Designing an antibody against a DUF7344 domain-containing protein

The target, a DUF7344 domain-containing protein from unclassified Halobacteriales: MRSTHTGDLSLDTALGVLGAASRRRALRCLLDGSGVVAVAELVDRLHAESDARMEPNRGTDGLSRLDRHIGLVHVHLPLLEEAGVIEFDRRSRTVVATESASTLAPLLTAAGTFDGERSGRR

The starting antibody Fv, its heavy chain (HC) and light chain (LC) each numbered sequentially: VH: EVQLVESGGGLVQPKGSLKLSCATSGFTFIHYDMHWVRQAPGKDLEWVARIEPPAYDYATYYAASVKDRITISRDDSQSMLYLEMNSLRSEDTAMYYCVRPQEAFGADSLAFWGQGTTLTVSS VL: EIQMTQTTSSLSASLGDRVTISCRASQDISKYLNWYQQQPDGAVKLLIYYANRLQSGVPSRFSGSGSGTDYSLTITNLEQEDIATYFCQQNESPPLTFGGGTKLEIK

Predicted structure:
């Protein structure tokens, strides 16, 4: 059983979840939308978001669509699922944020000030 | 738009071999599982095989009726799906459809179908 | 493997009618149930997925319902283009299996 309270999600788990830009971006996408999201749709949204914010033809985060898909399926979504912040249905290839993910919103906002994503650019 | 065009069907003798092809366009091929489904004349639709995309390690699944005689494969650089069939039998006579699934709520919801290619195994 | 049964092999109905086609799974498939329309020329189209979700481009006169082992497809305001054979199919676990089909005829 996964907890729905912030007090039930340990700080170490929360910081582990938020420790990668890919996971923070995925959680923001899931929390901004409603309902169930296809993994392929999430890949497309993250890939398009990267293009829009970064130089065209960039190589810095360097990730192709396939790289993002692989990383989500094998690393990031399993880690988020283990932490109880998403439900990842491998059969249907869908993801939905749990109530625990919603409790991370303040931390995502704070992390966004370091990423420069939420409050505009300085 | 999603397009699936099968080819390679024809008349084959029993115990022969054949390779079916499906040229795809209009979608990001590397995101999707791909399927083959067949229908013998006057019979029900029968699922044949599925191959998963590279993010899922190209895993393959086969119907028991064709296991060990049939190989599904894909070429992601050319957006092509294949079905190689060996040791053909008369019961393999059917229309063969290339199928792409729905994105959500079941990767095996068979959303897009080609027009099919006919394989006939002579008696 | 999961067996899918459509007990009605054919239905006759008039234009404008409401028809319901039933499908039963040999075990609980947790709404992993799809409906397909096959035209007389062999063309196949997905109508409904996950028991009750309408595929894009499919008219709203088509709807699906059910859970567990029992599912149905409903067509309202039957039109001429609805002359087809309708198949259910489970995608809960491989091998994917189809029902035997229900042929819908007008008049």
């Amino acid at each position: 059983m996964r907890s729905t309270h912030t007090g039930d999600l340990s700080l170490d788990t929360a910081l582990g979840v938020l420790g990668a830009a890919s996971r923070r971006r995925a959680l923001r996408c899931l929390l901004d939308g409603s309902g169930v999201v296809a993994v392929a749709e999430l890949v497309d949204r993250l890939h398009a978001e990267s293009d829009a914010r970064m130089e065209p033809n960039r190589g810095t985060d360097g990730l192709s669509r396939l790289d993002r898909h692989i990383g989500l399926v094998h690393v990031h979504l399993p880690l988020l699922e283990e932490a109880g912040v998403i439900e990842f249905d491998r059969r249907s290839r869908t993801v939905v944020a749990t109530e625990s993910a919603s409790t991370l919103a303040p931390l995502l906002t704070a992390a966004g000030t370091f990423d420069g994503e939420r409050s505009g650019r300085r | 738009e999603v397009q699936l065009v099968e080819s390679g069907g024809g008349l084959v003798q029993p115990k022969g071999s054949l390779k079916l092809s499906c040229a795809t366009s209009g979608f990001t091929f590397i995101h999707y599982d791909m399927h083959w489904v067949r229908q013998a004349p006057g019979k029900d639709l029968e699922w044949v095989a599925r191959i998963e995309p590279p993010a899922y390690d190209y895993a393959t699944y086969y119907a028991a009726s064709v296991k060990d005689r049939i190989t599904i494969s894909r070429d992601d650089s050319q957006s092509m799906l294949y079905l190689e069939m060996n040791s053909l039998r008369s019961e393999d006579t059917a229309m063969y459809y290339c199928v792409r699934p729905q994105e959500a709520f079941g990767a095996d919801s068979l959303a897009f179908w080609g027009q099919g290619t006919t394989l006939t195994v002579s008696s | 493997e999961i067996q899918m049964t459509q007990t009605t092999s054919s239905l006759s109905a008039s234009l404008g009618d409401r028809v319901t086609i039933s499908c039963r799974a040999s075990q609980d498939i947790s709404k992993y149930l799809n409906w397909y329309q096959q035209q007389p020329d062999g063309a196949v189209k997905l109508l409904i997925y996950y028991a009750n979700r309408l595929q894009s481009g499919v008219p709203s006169r088509f709807s699906g319902s059910g859970s567990g082992t029992d599912y149905s497809l409903t067509i309202t305001n039957l039109e001429q283009e609805d002359i087809a054979t309708y198949f259910c199919q489970q995608n809960e676990s491989p091998p994917l299996t189809f029902g035997g089909g229900t042929k819908l005829e007008i008049k």

All structures and binding effects here are computational predictions, not experimental measurements.

1. What does HC Gly106→Lys do to the parent, the best design so far? This CDR-H3 glycine grazes target Ser92. Result: Predicted affinity falls sharply, and no reliable binding pose emerges. A long, positive side chain may fit poorly near target Arg91 and Arg93.

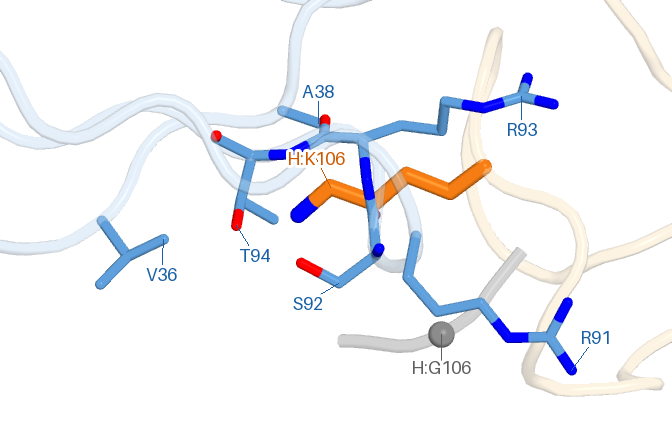
HC Gly106→Lys overlaid on the parent's pose near target Arg91, Ser92 and Arg93, with the old side chain gray, the new one orange and target residues blue. Throughout, dashed lines are the polar contacts of just the one model drawn; a bond that most other predictions lack is treated as absent in the text.

2. How does HC Tyr56→Phe fare? The CDR-H2 tyrosine rests against target Val73 and Arg93. Result: The candidate is predicted to bind far more weakly, and its placement is uncertain. Only a hydroxyl is removed, so that group may matter, although the parent's contacts do not show why.

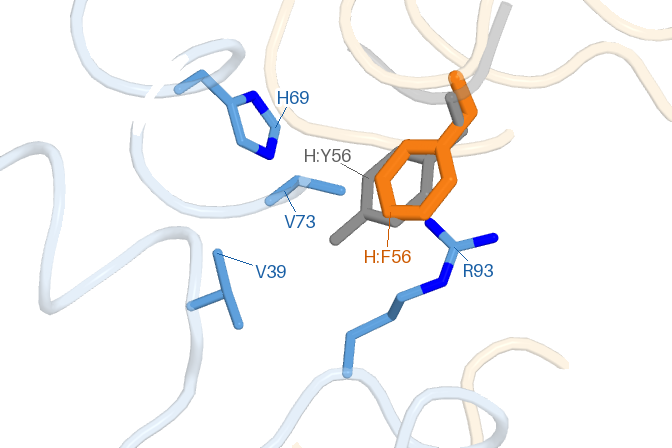
HC Tyr56→Phe with target Val39, His69, Val73 and Arg93.

3. What follows from LC Tyr32→Trp? This CDR-L1 tyrosine just brushes target Asp89. Result: The mutation is predicted to be tolerated, without clear gain, so the parent stays. Tryptophan lies against target Arg91, and HC Phe105 gains a backbone-to-backbone hydrogen bond with target Ser92. New contacts need not raise predicted affinity.

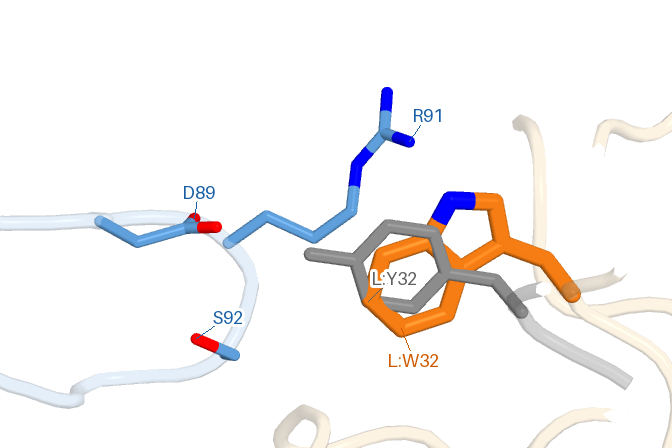
LC Tyr32→Trp with target Asp89, Arg91 and Ser92.

4. What happens with HC Glu52→Ile and HC Asp108→Glu together? Glu52, in CDR-H2, forms a salt bridge with target Arg93; Asp108, in CDR-H3, has no lasting target contact. Result: The pair is predicted to be very damaging and yields no dependable pose. Losing the salt bridge is a plausible cause, but neither mutation is tested alone.

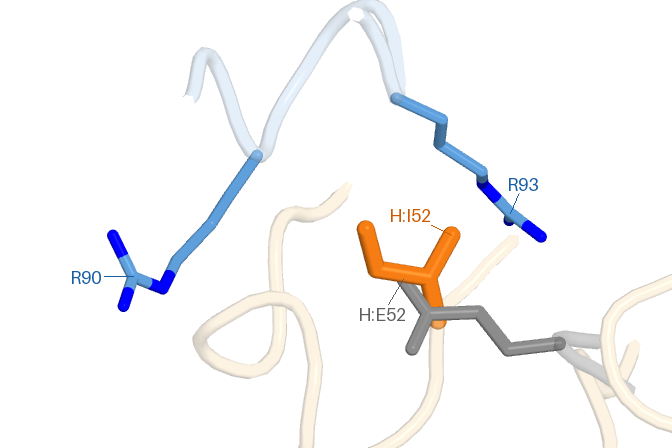
HC Glu52→Ile with target Arg90 and Arg93.

5. How does LC Asn91→Gly affect binding? This CDR-L3 asparagine makes a backbone hydrogen bond with target Arg91. Result: Predicted affinity is about unchanged, and the parent is kept. Glycine makes the same bond, which suggests that the asparagine side chain adds little.

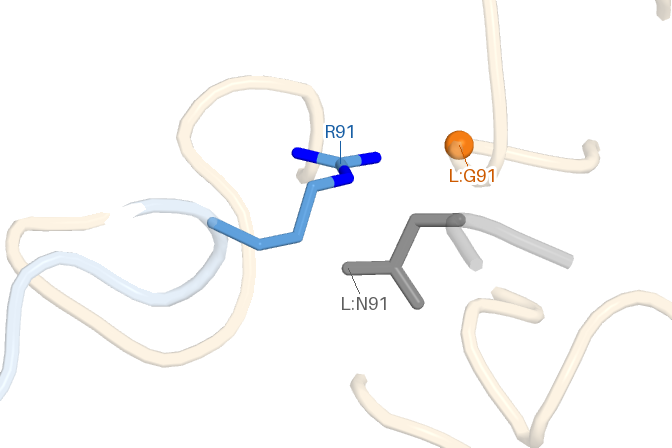
LC Asn91→Gly with target Arg91.

6. What comes of combining HC Tyr56→Gly with LC Tyr32→Ile? The HC tyrosine lies against target Val73 and Arg93, while the LC tyrosine skims target Asp89. Result: The combination is expected to hurt greatly, with no trustworthy pose. Removing the HC ring probably leaves a gap, consistent with that position's sensitivity in candidate 2, though the LC mutation may contribute.

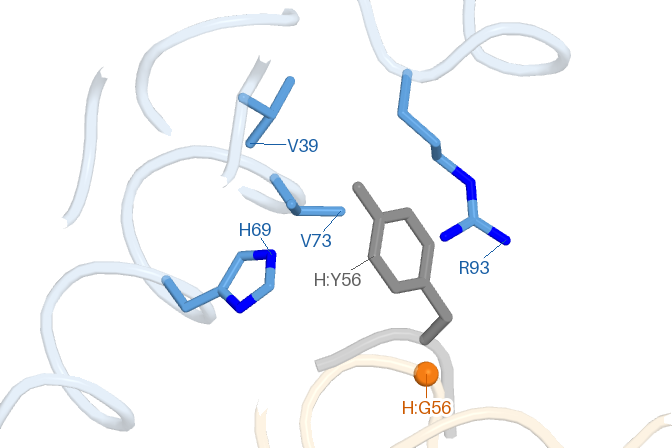
HC Tyr56→Gly overlaid on the parent's pose, with target Val39, His69, Val73 and Arg93.

7. How do HC His31→Leu and HC Glu103→Gln fare together? His31, in CDR-H1, touches target Ala40, Val43 and Arg65; Glu103, in CDR-H3, touches target Ala38. Result: This candidate is predicted to bind more tightly and becomes the parent. Leu31 keeps target Ala40 and Val43 but trades Arg65 for His69, while Gln103 stays on target Ala38. HC Thr28 gains a hydrogen bond to target Asp44, and HC Tyr32 now meets target Ala40. Leucine may suit the nonpolar helix surface, and neutral glutamine may be easier to bury than glutamate, but the credit cannot be divided.

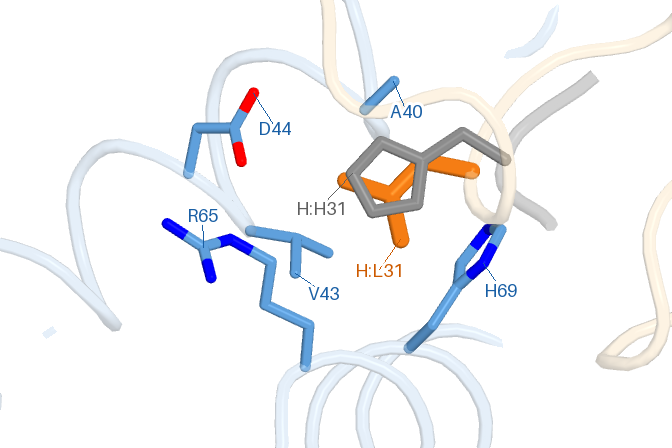
HC His31→Leu with target Ala40, Val43, Asp44, Arg65 and His69.

8. What does HC Gly106→Lys do in this new parent? The glycine still makes only glancing contact with target Ser92. Result: Much weaker binding is predicted, again without a reliable pose. The repeat suggests a local problem, whether bulk, charge or the loss of glycine's flexibility.

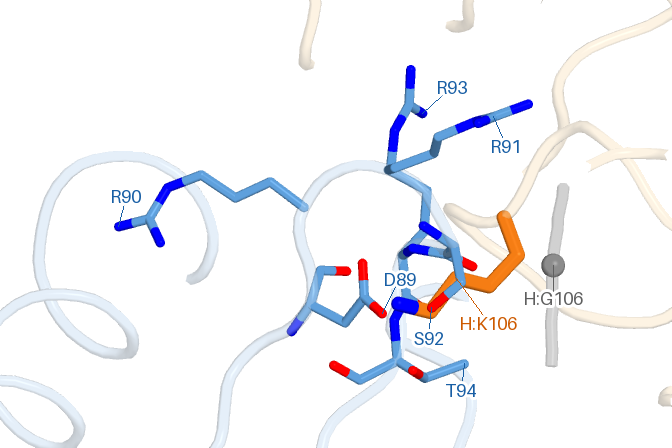
HC Gly106→Lys overlaid on the parent's pose, with target Asp89 through Thr94.

9. What is the effect of HC Pro54→Glu? The CDR-H2 proline sits against target Leu66. Result: The mutation is expected to be roughly neutral and is not carried forward. Glutamate also touches target Leu66, perhaps through its methylene groups, so this contact apparently does not require proline.

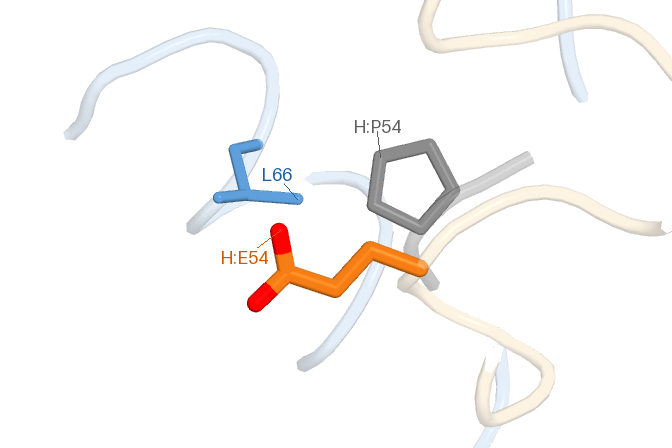
HC Pro54→Glu with target Leu66.

10. What about LC Asn91→Trp? The asparagine's backbone hydrogen-bonds to target Arg91. Result: Predicted affinity drops steeply, and the pose is uncertain. Since glycine was tolerated here in the earlier parent, the likely trouble is the bulk of the indole ring.

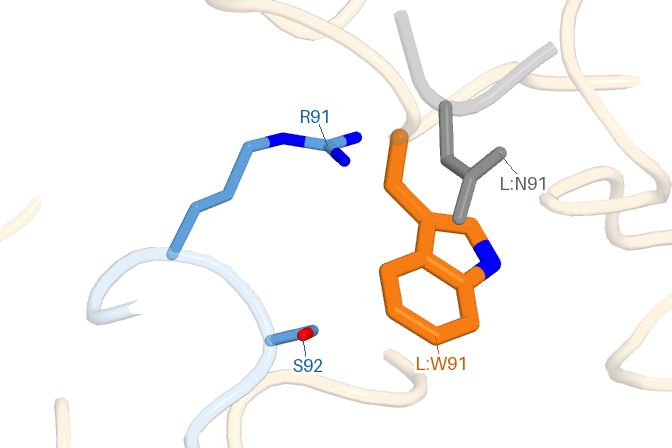
LC Asn91→Trp with target Arg91 and Ser92.

11. How does HC Thr28→Ile change binding? This CDR-H1 threonine hydrogen-bonds to target Asp44 and leans on target Arg65. Result: The candidate is predicted to bind much more weakly. Isoleucine keeps the Arg65 contact but loses the hydrogen bond, probably leaving the Asp44 carboxylate facing a nonpolar group in place of a hydroxyl.

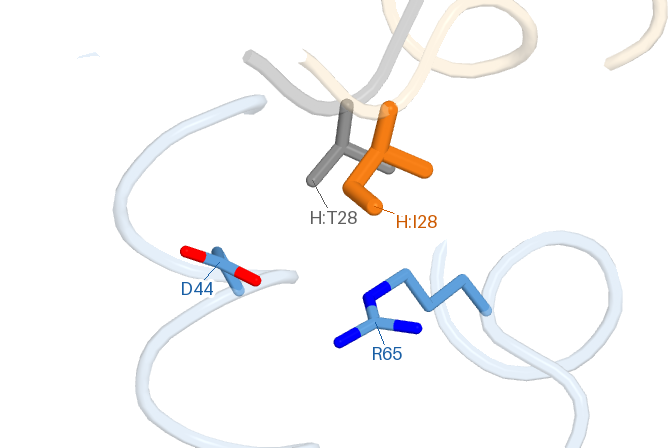
HC Thr28→Ile with target Asp44 and Arg65.

12. What happens when HC Gly106→Lys accompanies HC Asp108→Thr? Gly106 lightly touches target Ser92, and in this parent Asp108 forms a salt bridge with target Arg91. Result: The pair is expected to hurt badly, leaving no credible pose. Lysine alone already causes a large predicted loss, so this says little about threonine.

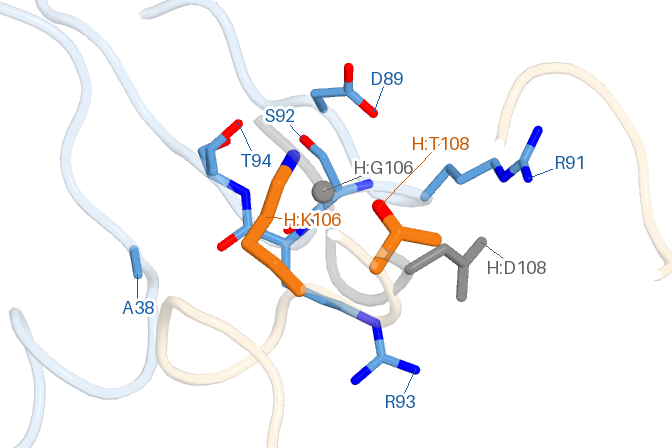
HC Gly106→Lys and HC Asp108→Thr overlaid on the parent's pose near target Asp89, Arg91, Ser92 and Arg93.

13. What does HC Asp108→Pro do on its own? The aspartate is salt-bridged to target Arg91. Result: The mutation is predicted to be highly advantageous, and this candidate becomes the parent. Proline nestles against target Arg91 and Ser92. HC Gln103 now touches target Ala40 and hydrogen-bonds to the backbone of target Val39 and Ala40. Proline may hold CDR-H3 in a better-fitting shape, outweighing the lost salt bridge.

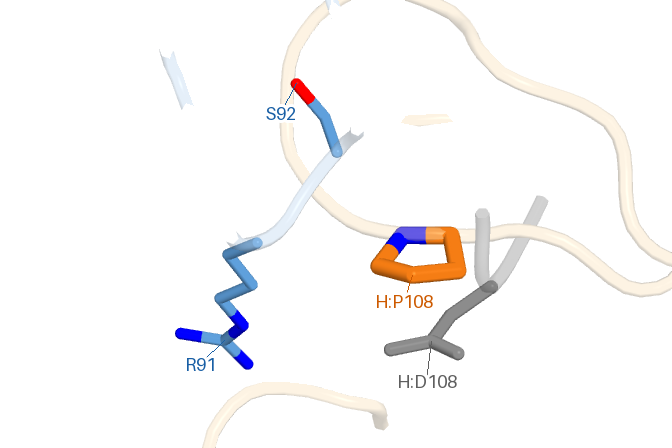
HC Asp108→Pro with target Arg91 and Ser92.

14. How do HC Thr28→Asn and HC Tyr32→Arg fare as a pair? In CDR-H1, Thr28 hydrogen-bonds to target Asp44 and touches target Arg65, while Tyr32 rests on target Ala40. Result: Predicted affinity falls a long way, and no convincing pose is found. Asparagine may miss threonine's bonding geometry, or arginine may suit the nonpolar contact poorly; either could be responsible.

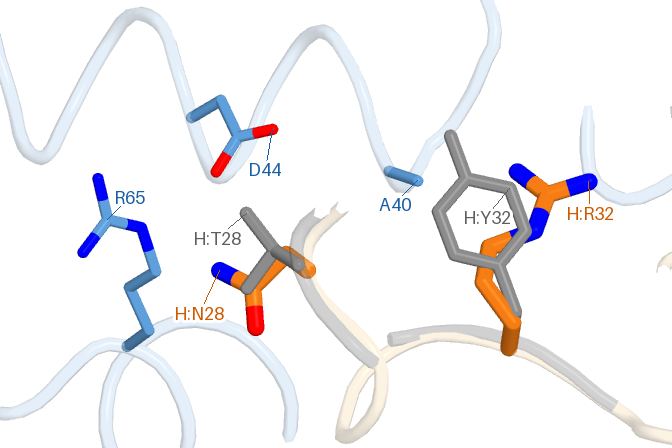
HC Thr28→Asn and HC Tyr32→Arg overlaid on the parent's pose, with target Ala40, Asp44 and Arg65.

15. What follows from HC Gly106→Ser with LC Asn91→Val? Both original residues make backbone hydrogen bonds, Gly106 now with target Ser92 and Asn91 with target Arg91. Result: These mutations are predicted to be severely damaging, with the pose in doubt. HC position 106 may need glycine's backbone freedom, or branched valine may crowd the LC site; their effects are not separated.

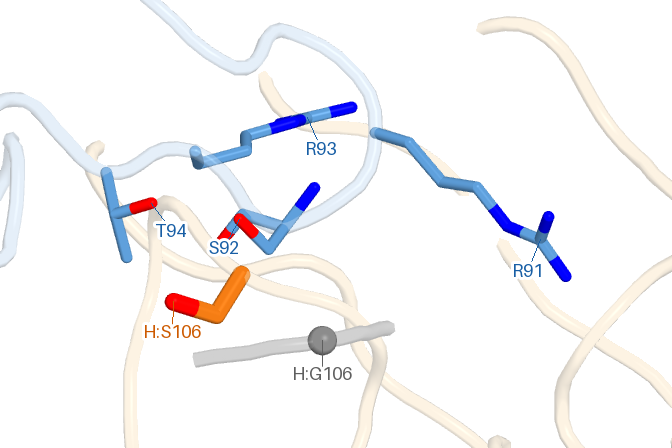
HC Gly106→Ser overlaid on the parent's pose, with target Arg91, Ser92, Arg93 and Thr94.

The best design is candidate 13, carrying HC His31→Leu, Glu103→Gln and Asp108→Pro. It is predicted to bind far more tightly than the start, with a confidently modelled interface.

Its sequence: VH: EVQLVESGGGLVQPKGSLKLSCATSGFTFILYDMHWVRQAPGKDLEWVARIEPPAYDYATYYAASVKDRITISRDDSQSMLYLEMNSLRSEDTAMYYCVRPQQAFGAPSLAFWGQGTTLTVSS VL: EIQMTQTTSSLSASLGDRVTISCRASQDISKYLNWYQQQPDGAVKLLIYYANRLQSGVPSRFSGSGSGTDYSLTITNLEQEDIATYFCQQNESPPLTFGGGTKLEIK

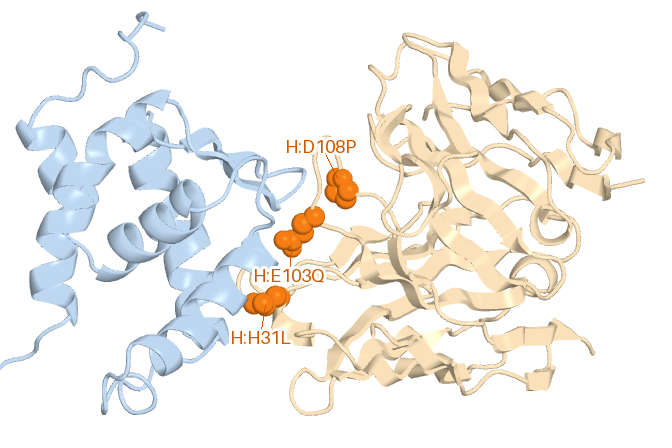
The whole final complex, with the target pale blue, the binder pale orange and the mutated side chains as orange spheres.

What does this target want from a binder? Along its helices, the predictions favor a hydroxyl at HC Thr28 for target Asp44, and nonpolar contact from HC Ile30, Leu31 and Tyr32 across target Ala40, Val43 and Leu66. HC Gln103 supplies a neutral amide for the backbone of target Val39 and Ala40, though it and Leu31 are tested only together. HC Ala55 meets target His69 and Ile70 and makes a backbone hydrogen bond with target His74.

Around target Arg93, the predictions favor keeping HC Tyr56 and the salt bridges from HC Asp33 and Glu52, although neither acid is tested alone. At target Arg91 and Ser92, they favor a rigid HC Pro108, a flexible HC Gly106 and backbone hydrogen bonds from LC Asn91 and Glu92, the latter also forming a salt bridge with target Arg91.

HC position 54 and LC position 32 each tolerate a substitution without predicted gain. The predictions argue against lysine at HC 106, a bulky ring at LC 91, and removing the hydroxyl from HC Thr28 or Tyr56.